# A nanobody against Rv3118, mutation by mutation

The starting design was a 117-residue nanobody, modelled with its framework and two of its loops against a mostly β-strand surface of Rv3118, an uncharacterized protein from Mycobacterium tuberculosis.

Target sequence: MCSGPKQGLTLPASVDLEKETVITGRVVDGDGQAVGGAFVRLLDSSDEFTAEVVASATGDFRFFAAPGSWTLRALSAAGNGDAVVQPSGAGIHEVDVKIT

Starting nanobody: QVQLVESGGGLVQAGGSLRLSCAASGISIRDYAMAWYRQDPGKQRALVARISKKGKTYYDDSVKGRFTISRDNAKNTVHLQMNSLKPEDTAVYYCNADSERLRGFYWGQGTQVTVSS

Modelled complex:
């Protein structure tokens, strides 16, 4: 099950990392500066839309998604970018998306 | 020139309903994923509901079970049925067309929805 909950800075206490697969990261620009407010899309292995969230003011985003291959696509006025993440199981999987 | 024109917004009491409509011209919506976004003051637009070219729907968790997105490709329109409205649903709502193959989004001018308690 894939979802894009409201973006916050911390995981809710109810998240069971033994069972849940969490994809997190930040949207950053070419200088490594955080990019707030970007749209971040989760695309499945067939490049199909699954979910979208808005990165926080500090660029943070979070998705719950099944293990497998996912593409994160950041869309912003400052530019766009993609990153691939391949969580193999439960736990936190961190990946930043660099826009250009 | 592509235009998306929203209508159906307004003032409604909590618990009430509104139906937003989006009429597209300059494109055939059958070739686009269509969506409704909302914008709160000082914030970026956020996705509320999306419907793919094939009719697959997505809803933000805050509106699931209350809002329904639909498309009518023959009339070139998209609708958002908003039931059980809450004061928290107050925002400007924007229609969006997304080609999925291209980076461009097309946006409407927005329609205000105000839900009083």

Residues are numbered sequentially along each chain, not by an antibody scheme. All structures and binding outcomes here were computed, not measured.

In the framework, Tyr37 packed against the target's Phe39 and hydrogen-bonded to its Glu52. Gln44 hydrogen-bonded to the backbone of target Gly37, Leu47 lay against target Phe49 and Glu52, and Trp107 met target Phe39. From CDR2, Arg50 and Tyr58 both rested on the target's Phe49. In CDR3, Asp98 formed a salt bridge with target Arg41, and Phe105 covered that arginine and target Leu75.

Each trial was built on the best design so far, called the template, and compared with it.

## Trial 1: R50A/F105G

Arg50 lay on the target's Phe49, close to the like charge of its Arg41, while Phe105 touched target Arg41 and Leu75. Predicted binding was far weaker with both cut back, and the variant had no reliable placement on the target. Any relief from charge repulsion was probably outweighed by lost packing, though the two mutations could not be separated.

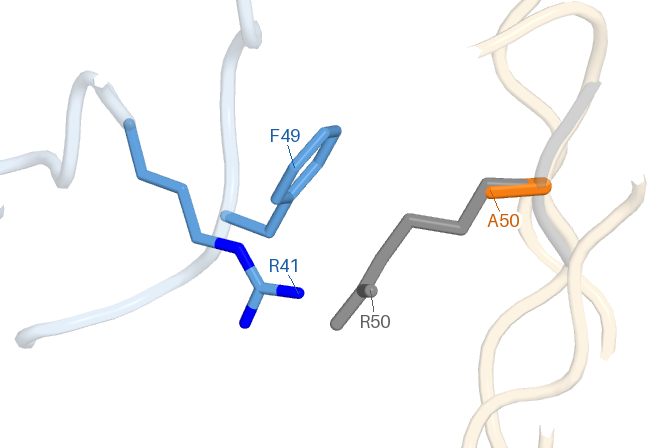
R50A near target Arg41 and Phe49, overlaid on the template's pose, with the old side chain gray, the new one orange and target residues blue. Each close-up shows one of several predicted models, with close polar atoms joined by dashes; the text counts only contacts that most of the models share.

## Trial 2: R50E/Y58W/F105L

The same two positions were changed along with Tyr58, which contacted the target's Phe49 and Ala51. This variant came out far behind in the prediction, with an uncertain binding mode. Glutamate at position 50 might have been expected to attract target Arg41, but charge complementarity did not rescue a combination that also reshaped two aromatic contacts.

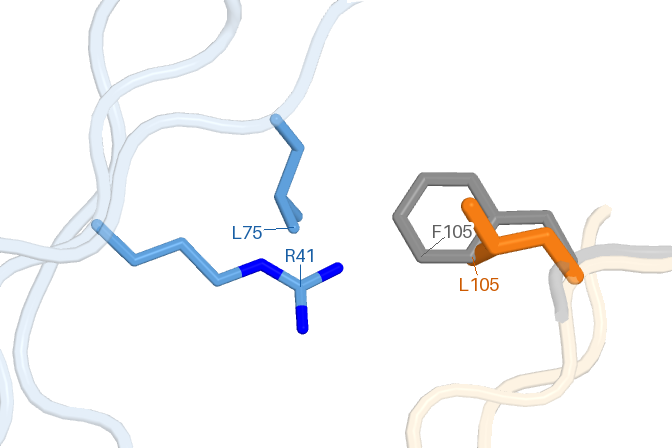
F105L beside target Arg41 and Leu75, overlaid on the template's pose.

## Trial 3: F105M

Here Phe105, the CDR3 ring over target Arg41 and Leu75, was replaced on its own. Predicted binding was stronger, and this became the template. Met105 only grazed the target's Phe39, Arg41 and Leu75. Elsewhere, the binder's Leu102 gained contact with target Asn80, while Gln44 stopped packing against target Gly37. A flexible hydrophobic side chain may have let CDR3 settle more comfortably than the rigid ring did.

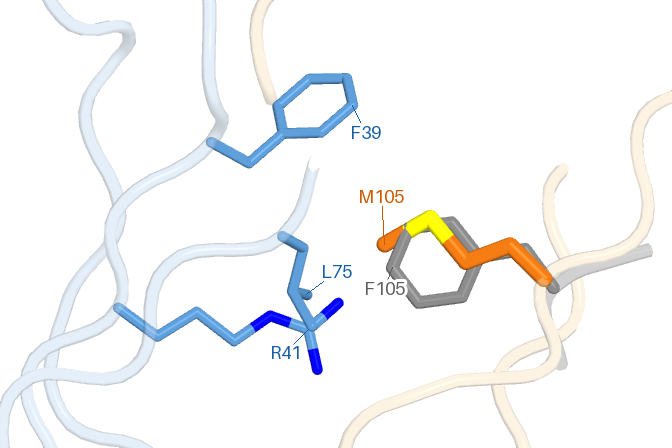
F105M with target Phe39, Arg41 and Leu75.

## Trial 4: G104K

Gly104 in CDR3 had no lasting contact with the target. Lysine there left predicted binding essentially unchanged, and the template was kept. Lys104 did not engage the target either, but the neighbouring Arg103 now packed against target Leu75 and Arg73, despite the latter's like charge. Leu102 no longer packed against target Asn80, so the loop seemed to have traded one set of contacts for another.

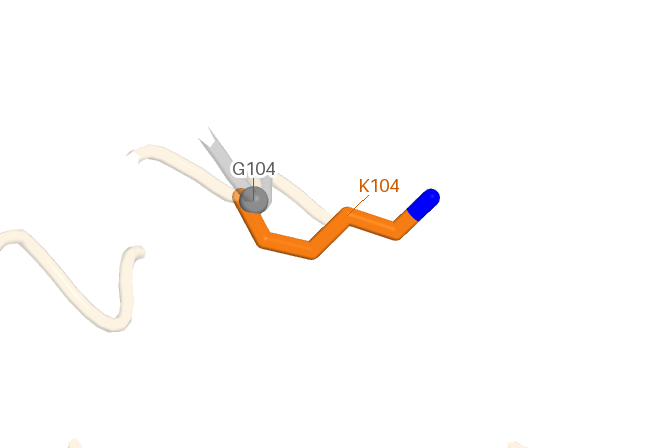
G104K, with no target residue near enough to draw.

## Trial 5: D98E/L102D/G104K

Asp98 was paired with the target's Arg41, and Gly104 was out of contact. Leu102 lay against target Arg73 and Asn80, its backbone hydrogen-bonded to the asparagine. The triple mutant fell behind in the prediction. Glu98 kept the salt bridge, but Asp102 lost touch with the target, and Arg103 sat near the positive charge of target Arg73. Lost leucine packing was a plausible cause, although the longer acid at position 98 may also have contributed.

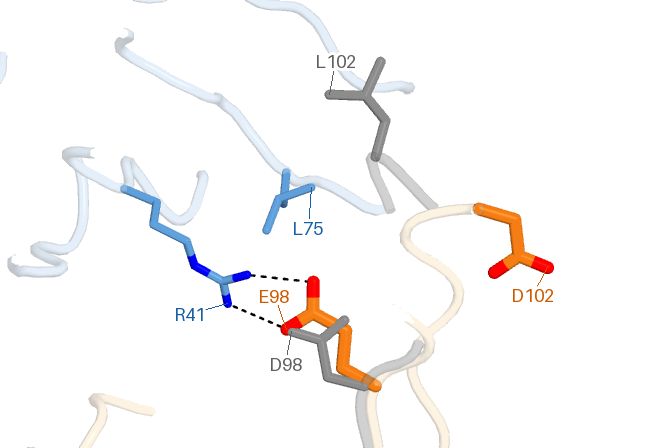
L102D and D98E with target Arg41 and Leu75, the template overlaid on the new pose.

## Trial 6: R50V/K56N/L102V

In CDR2, Arg50 rested on the target's Phe49 and Lys56 just brushed it; Leu102 contacted target Arg73 and Asn80. Predicted binding was much weaker, and the nanobody shifted position. Val50 still met Phe49, but Asn56 only skimmed target Glu48, and Val102 hardly reached Arg73.

The binder's Ser52 and Lys54 picked up target Glu48, and Tyr37 hydrogen-bonded to target Arg41. Meanwhile, Gln44 came away from target Phe39 and Val54, and Tyr58 from target Ala51. The new contacts apparently could not make up for the original packing across the strands.

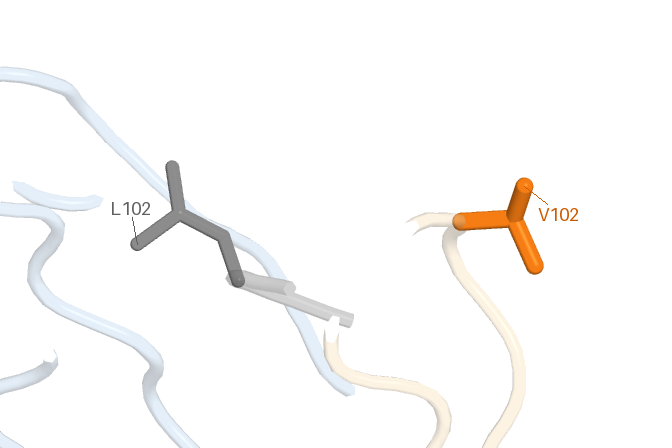
L102V, with the template overlaid on the new pose and no target residue close enough to show.

## Trial 7: K56W/R103N

Both original residues made only glancing contact, Lys56 with the target's Phe49 and Arg103 with its Asn80. The pair of mutations weakened predicted binding. Trp56 found no stable partner, although Asn103 hydrogen-bonded to Asn80. The contacts did not clearly explain the decline, but adding a large aromatic near Phe49 evidently did not ensure packing against it.

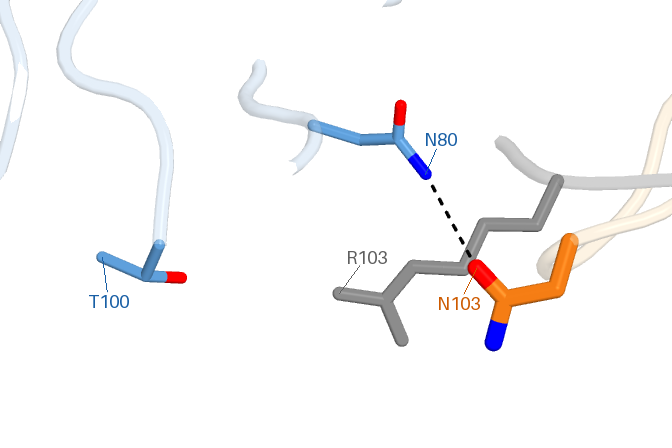
R103N with target Asn80 and Thr100.

## Trial 8: R30S

Arg30 sat in CDR1 without any persistent target contact. With serine in its place, predicted binding was about the same, so the mutation was not carried forward. Ser30 was also out of contact, consistent with a position that contributed little to the interface.

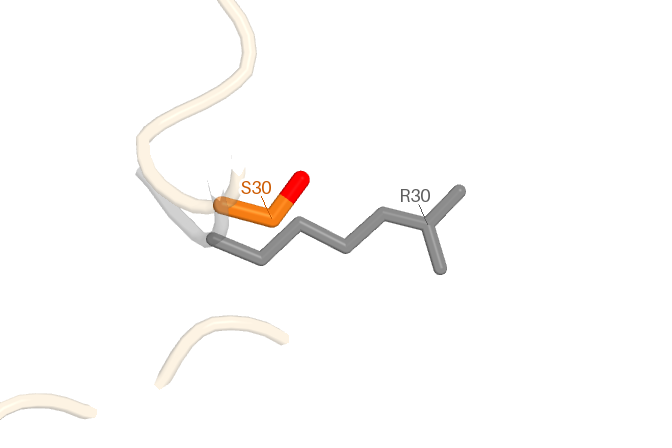
R30S, with no target residue within drawing range.

## Trial 9: R50S/Y58H/D98N

Arg50 and Tyr58 shared the target's Phe49, Tyr58 also touched its Ala51, and Asp98 paired with its Arg41. The prediction put this variant far behind, without a dependable pose. Asparagine could not supply the salt bridge's negative charge, and both CDR2 side chains had shrunk. Disturbing two parts of the interface at once was probably too much.

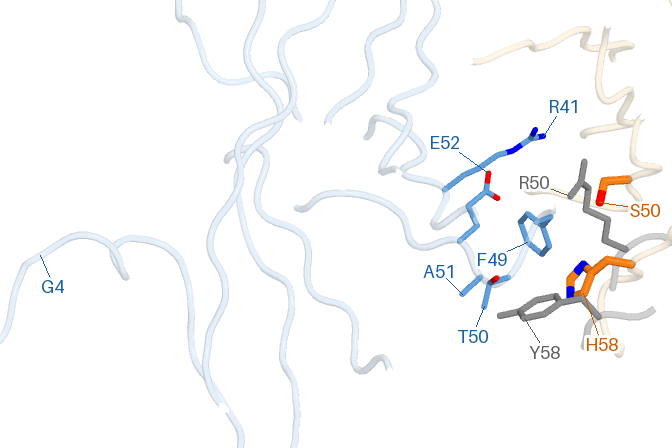
Y58H and R50S near target Arg41, Phe49, Thr50, Ala51 and Glu52.

## Trial 10: R50Y/M105W

Aromatics replaced Arg50, beside target Phe49 and Arg41, and Met105, which lightly touched target Phe39, Arg41 and Leu75. Predicted binding was far weaker, and no convincing complex emerged. Tryptophan may have been too bulky where methionine had improved on phenylalanine, but the loss of Arg50 was an equally plausible cause.

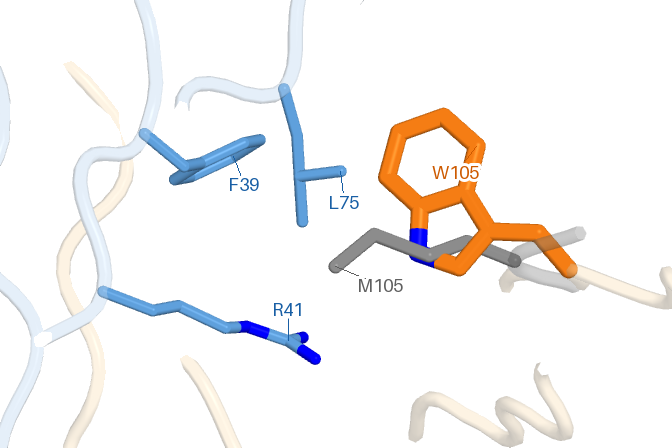
M105W with target Phe39, Arg41 and Leu75, overlaid on the template's pose.

## Trial 11: K56I/Y58M/M105W

This trial left Arg50 alone. It changed Lys56, at the edge of target Phe49; Tyr58, on target Phe49 and Ala51; and Met105, near target Phe39, Arg41 and Leu75. The variant came out far behind in the prediction, its placement unresolved. Keeping Arg50 was therefore not sufficient. Losing the tyrosine ring or crowding position 105 could each have been responsible.

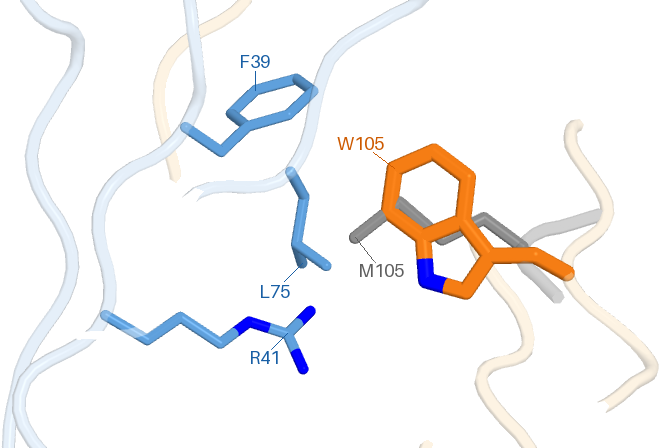
M105W in this variant, laid onto the template's pose beside target Phe39, Arg41 and Leu75.

## Trial 12: A33P/G104K

Neither Ala33 in CDR1 nor Gly104 in CDR3 regularly touched the target. Together the mutations came out ahead in the prediction, and both entered the template. The new side chains also stayed off the target. As in trial 4, Arg103 moved against target Arg73 and Leu75, while Leu102 gave up its packing on target Asn80.

Since G104K alone had been neutral, the gain pointed to Pro33, by itself or in concert with Lys104. Proline restricts the backbone and might have steadied the binding conformation, but the contacts did not establish this.

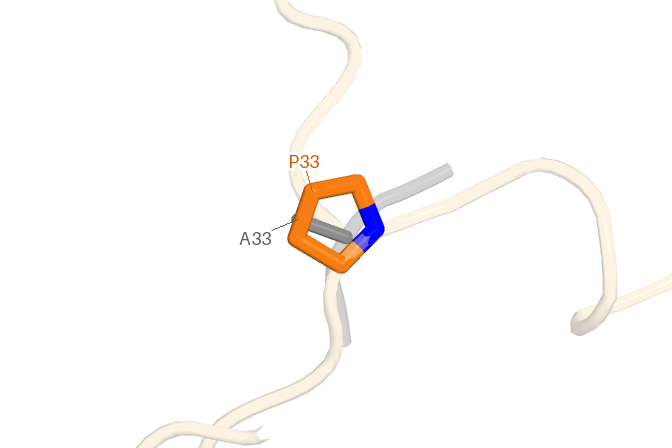
A33P, with no target residue close enough to appear.

## Trial 13: R50L/Y58G

Arg50 still rested on the target's Phe49, and Tyr58 now spanned its Phe49, Thr50 and Ala51. Replacing both made predicted binding much weaker and left the pose in doubt. Glycine removed the tyrosine's packing surface entirely, and leucine, though hydrophobic, probably could not reproduce arginine's reach or flat guanidinium group.

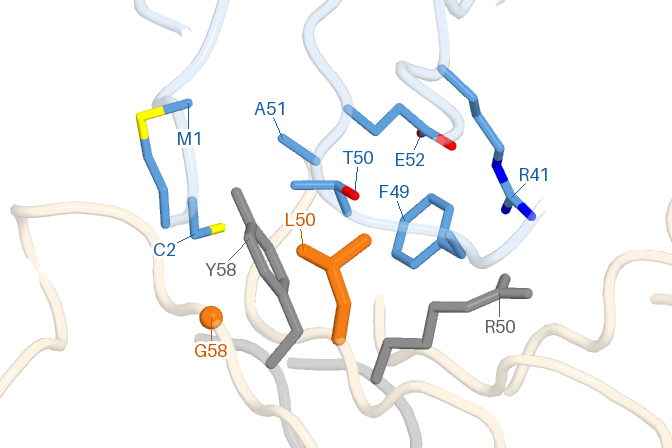
R50L and Y58G near target Arg41, Phe49, Thr50, Ala51 and Glu52.

## Trial 14: D98E/R103Y

Asp98 formed its salt bridge with target Arg41. Arg103 by now formed another with target Asp82 while lying against target Arg73 and Leu75. Predicted binding was weaker for the double mutant. Glu98 preserved its pairing, and Tyr103 packed against target Arg73, Leu75 and Asn80 and hydrogen-bonded to Asp82. Exchanging a salt bridge for a neutral hydrogen bond may have been costly, although D98E, shared with trial 5, also remained a suspect.

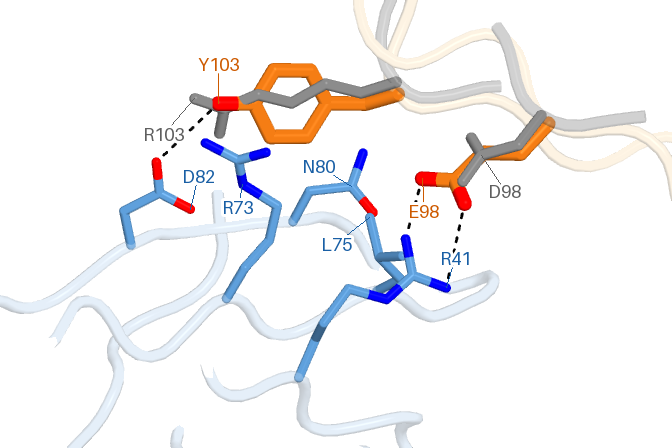
R103Y and D98E with target Arg41, Arg73, Leu75, Asn80 and Asp82.

## Trial 15: I29V/S99D/R101K

Ile29 in CDR1, and Ser99 and Arg101 in CDR3, all lacked consistent target contacts. Predicted binding was stronger, and all three mutations joined the template. None of the replacements engaged the target, so the contacts offered no explanation. An indirect effect on loop shape or charge was possible, but no single mutation could be credited.

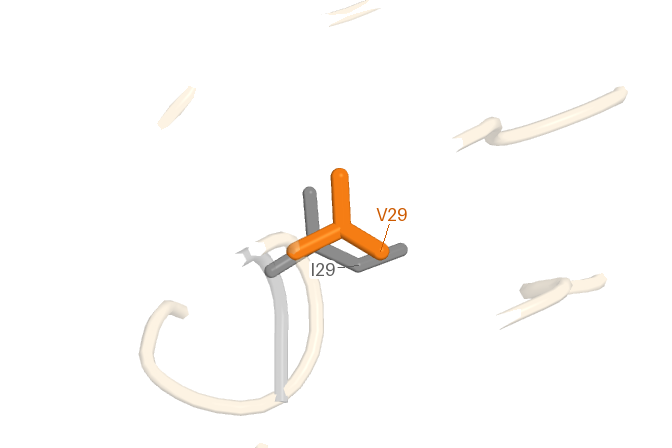
I29V, with no target residue in range of the close-up.

## Trial 16: R50H/K56R/Y58M

All three residues bordered the target's Phe49: Arg50 packed against it, Lys56 grazed it, and Tyr58 covered it along with target Thr50 and Ala51. This variant came out far behind in the prediction. His50 and Met58 both still touched Phe49, and Arg56 hydrogen-bonded to its backbone. However, Met58 missed Thr50 and Ala51, and the binder's Arg103 left target Leu75. Merely touching Phe49 seemed insufficient without the broader fit of the original side chains.

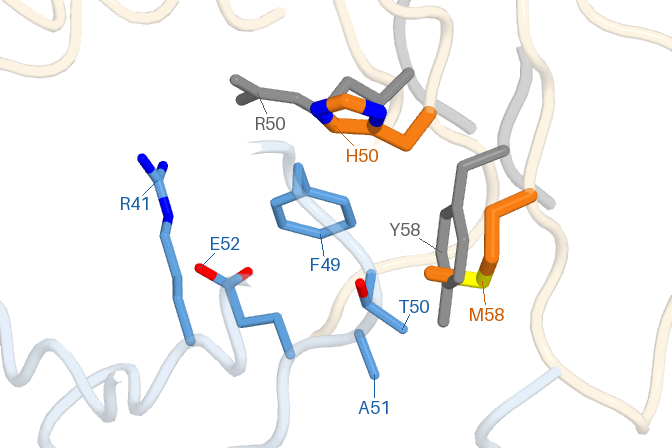
Y58M and R50H with target Arg41, Phe49, Thr50, Ala51 and Glu52.

## What Rv3118 wants from a binder

The best design came from trial 15 and carried I29V/A33P/S99D/R101K/G104K/F105M. Its predicted binding was far stronger than the starting design's, with a confidently modelled interface.

Final nanobody: QVQLVESGGGLVQAGGSLRLSCAASGISVRDYPMAWYRQDPGKQRALVARISKKGKTYYDDSVKGRFTISRDNAKNTVHLQMNSLKPEDTAVYYCNADDEKLRKMYWGQGTQVTVSS

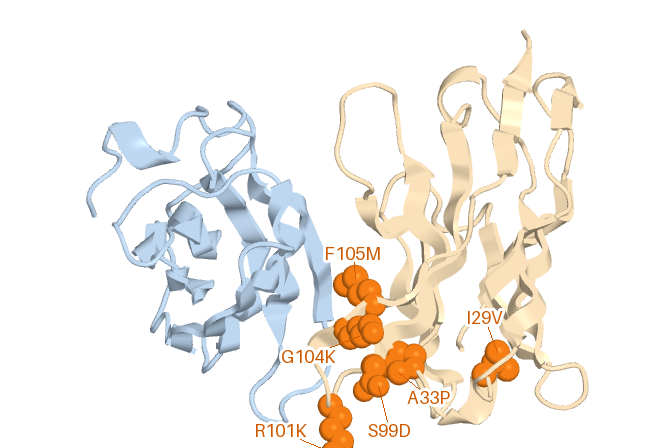
The final complex, with the target pale blue, the binder pale orange and the side chains that differ from the start shown as orange spheres.

The predictions favored a broad contact across the target's strands. Binder Tyr37 and Trp107 supplied aromatic packing on target Phe39, while Tyr37 and Gln44 hydrogen-bonded to target Glu52 and the Gly37 backbone, respectively. These framework positions were never varied, so alternatives remained untested.

Around target Phe49, the favored arrangement was binder Leu47, a long Arg50 and an aromatic Tyr58 extending over target Thr50 and Ala51. Every variant that replaced Arg50 or Tyr58 fell far behind in the prediction, though always with other mutations present. Arg50's proximity to target Arg41 was thus a poor reason to remove it.

In CDR3, the predictions favored a short acid at position 98 for target Arg41, and arginine at 103 to lie across target Leu75 and reach Asp82. Position 105 did best with flexible, hydrophobic methionine, the only mutation that helped when tested alone. Further gains came from loop positions outside the direct contacts. The predictions argued against combinations that stripped the packing around target Phe49, gave up either salt bridge, or put tryptophan at binder position 105.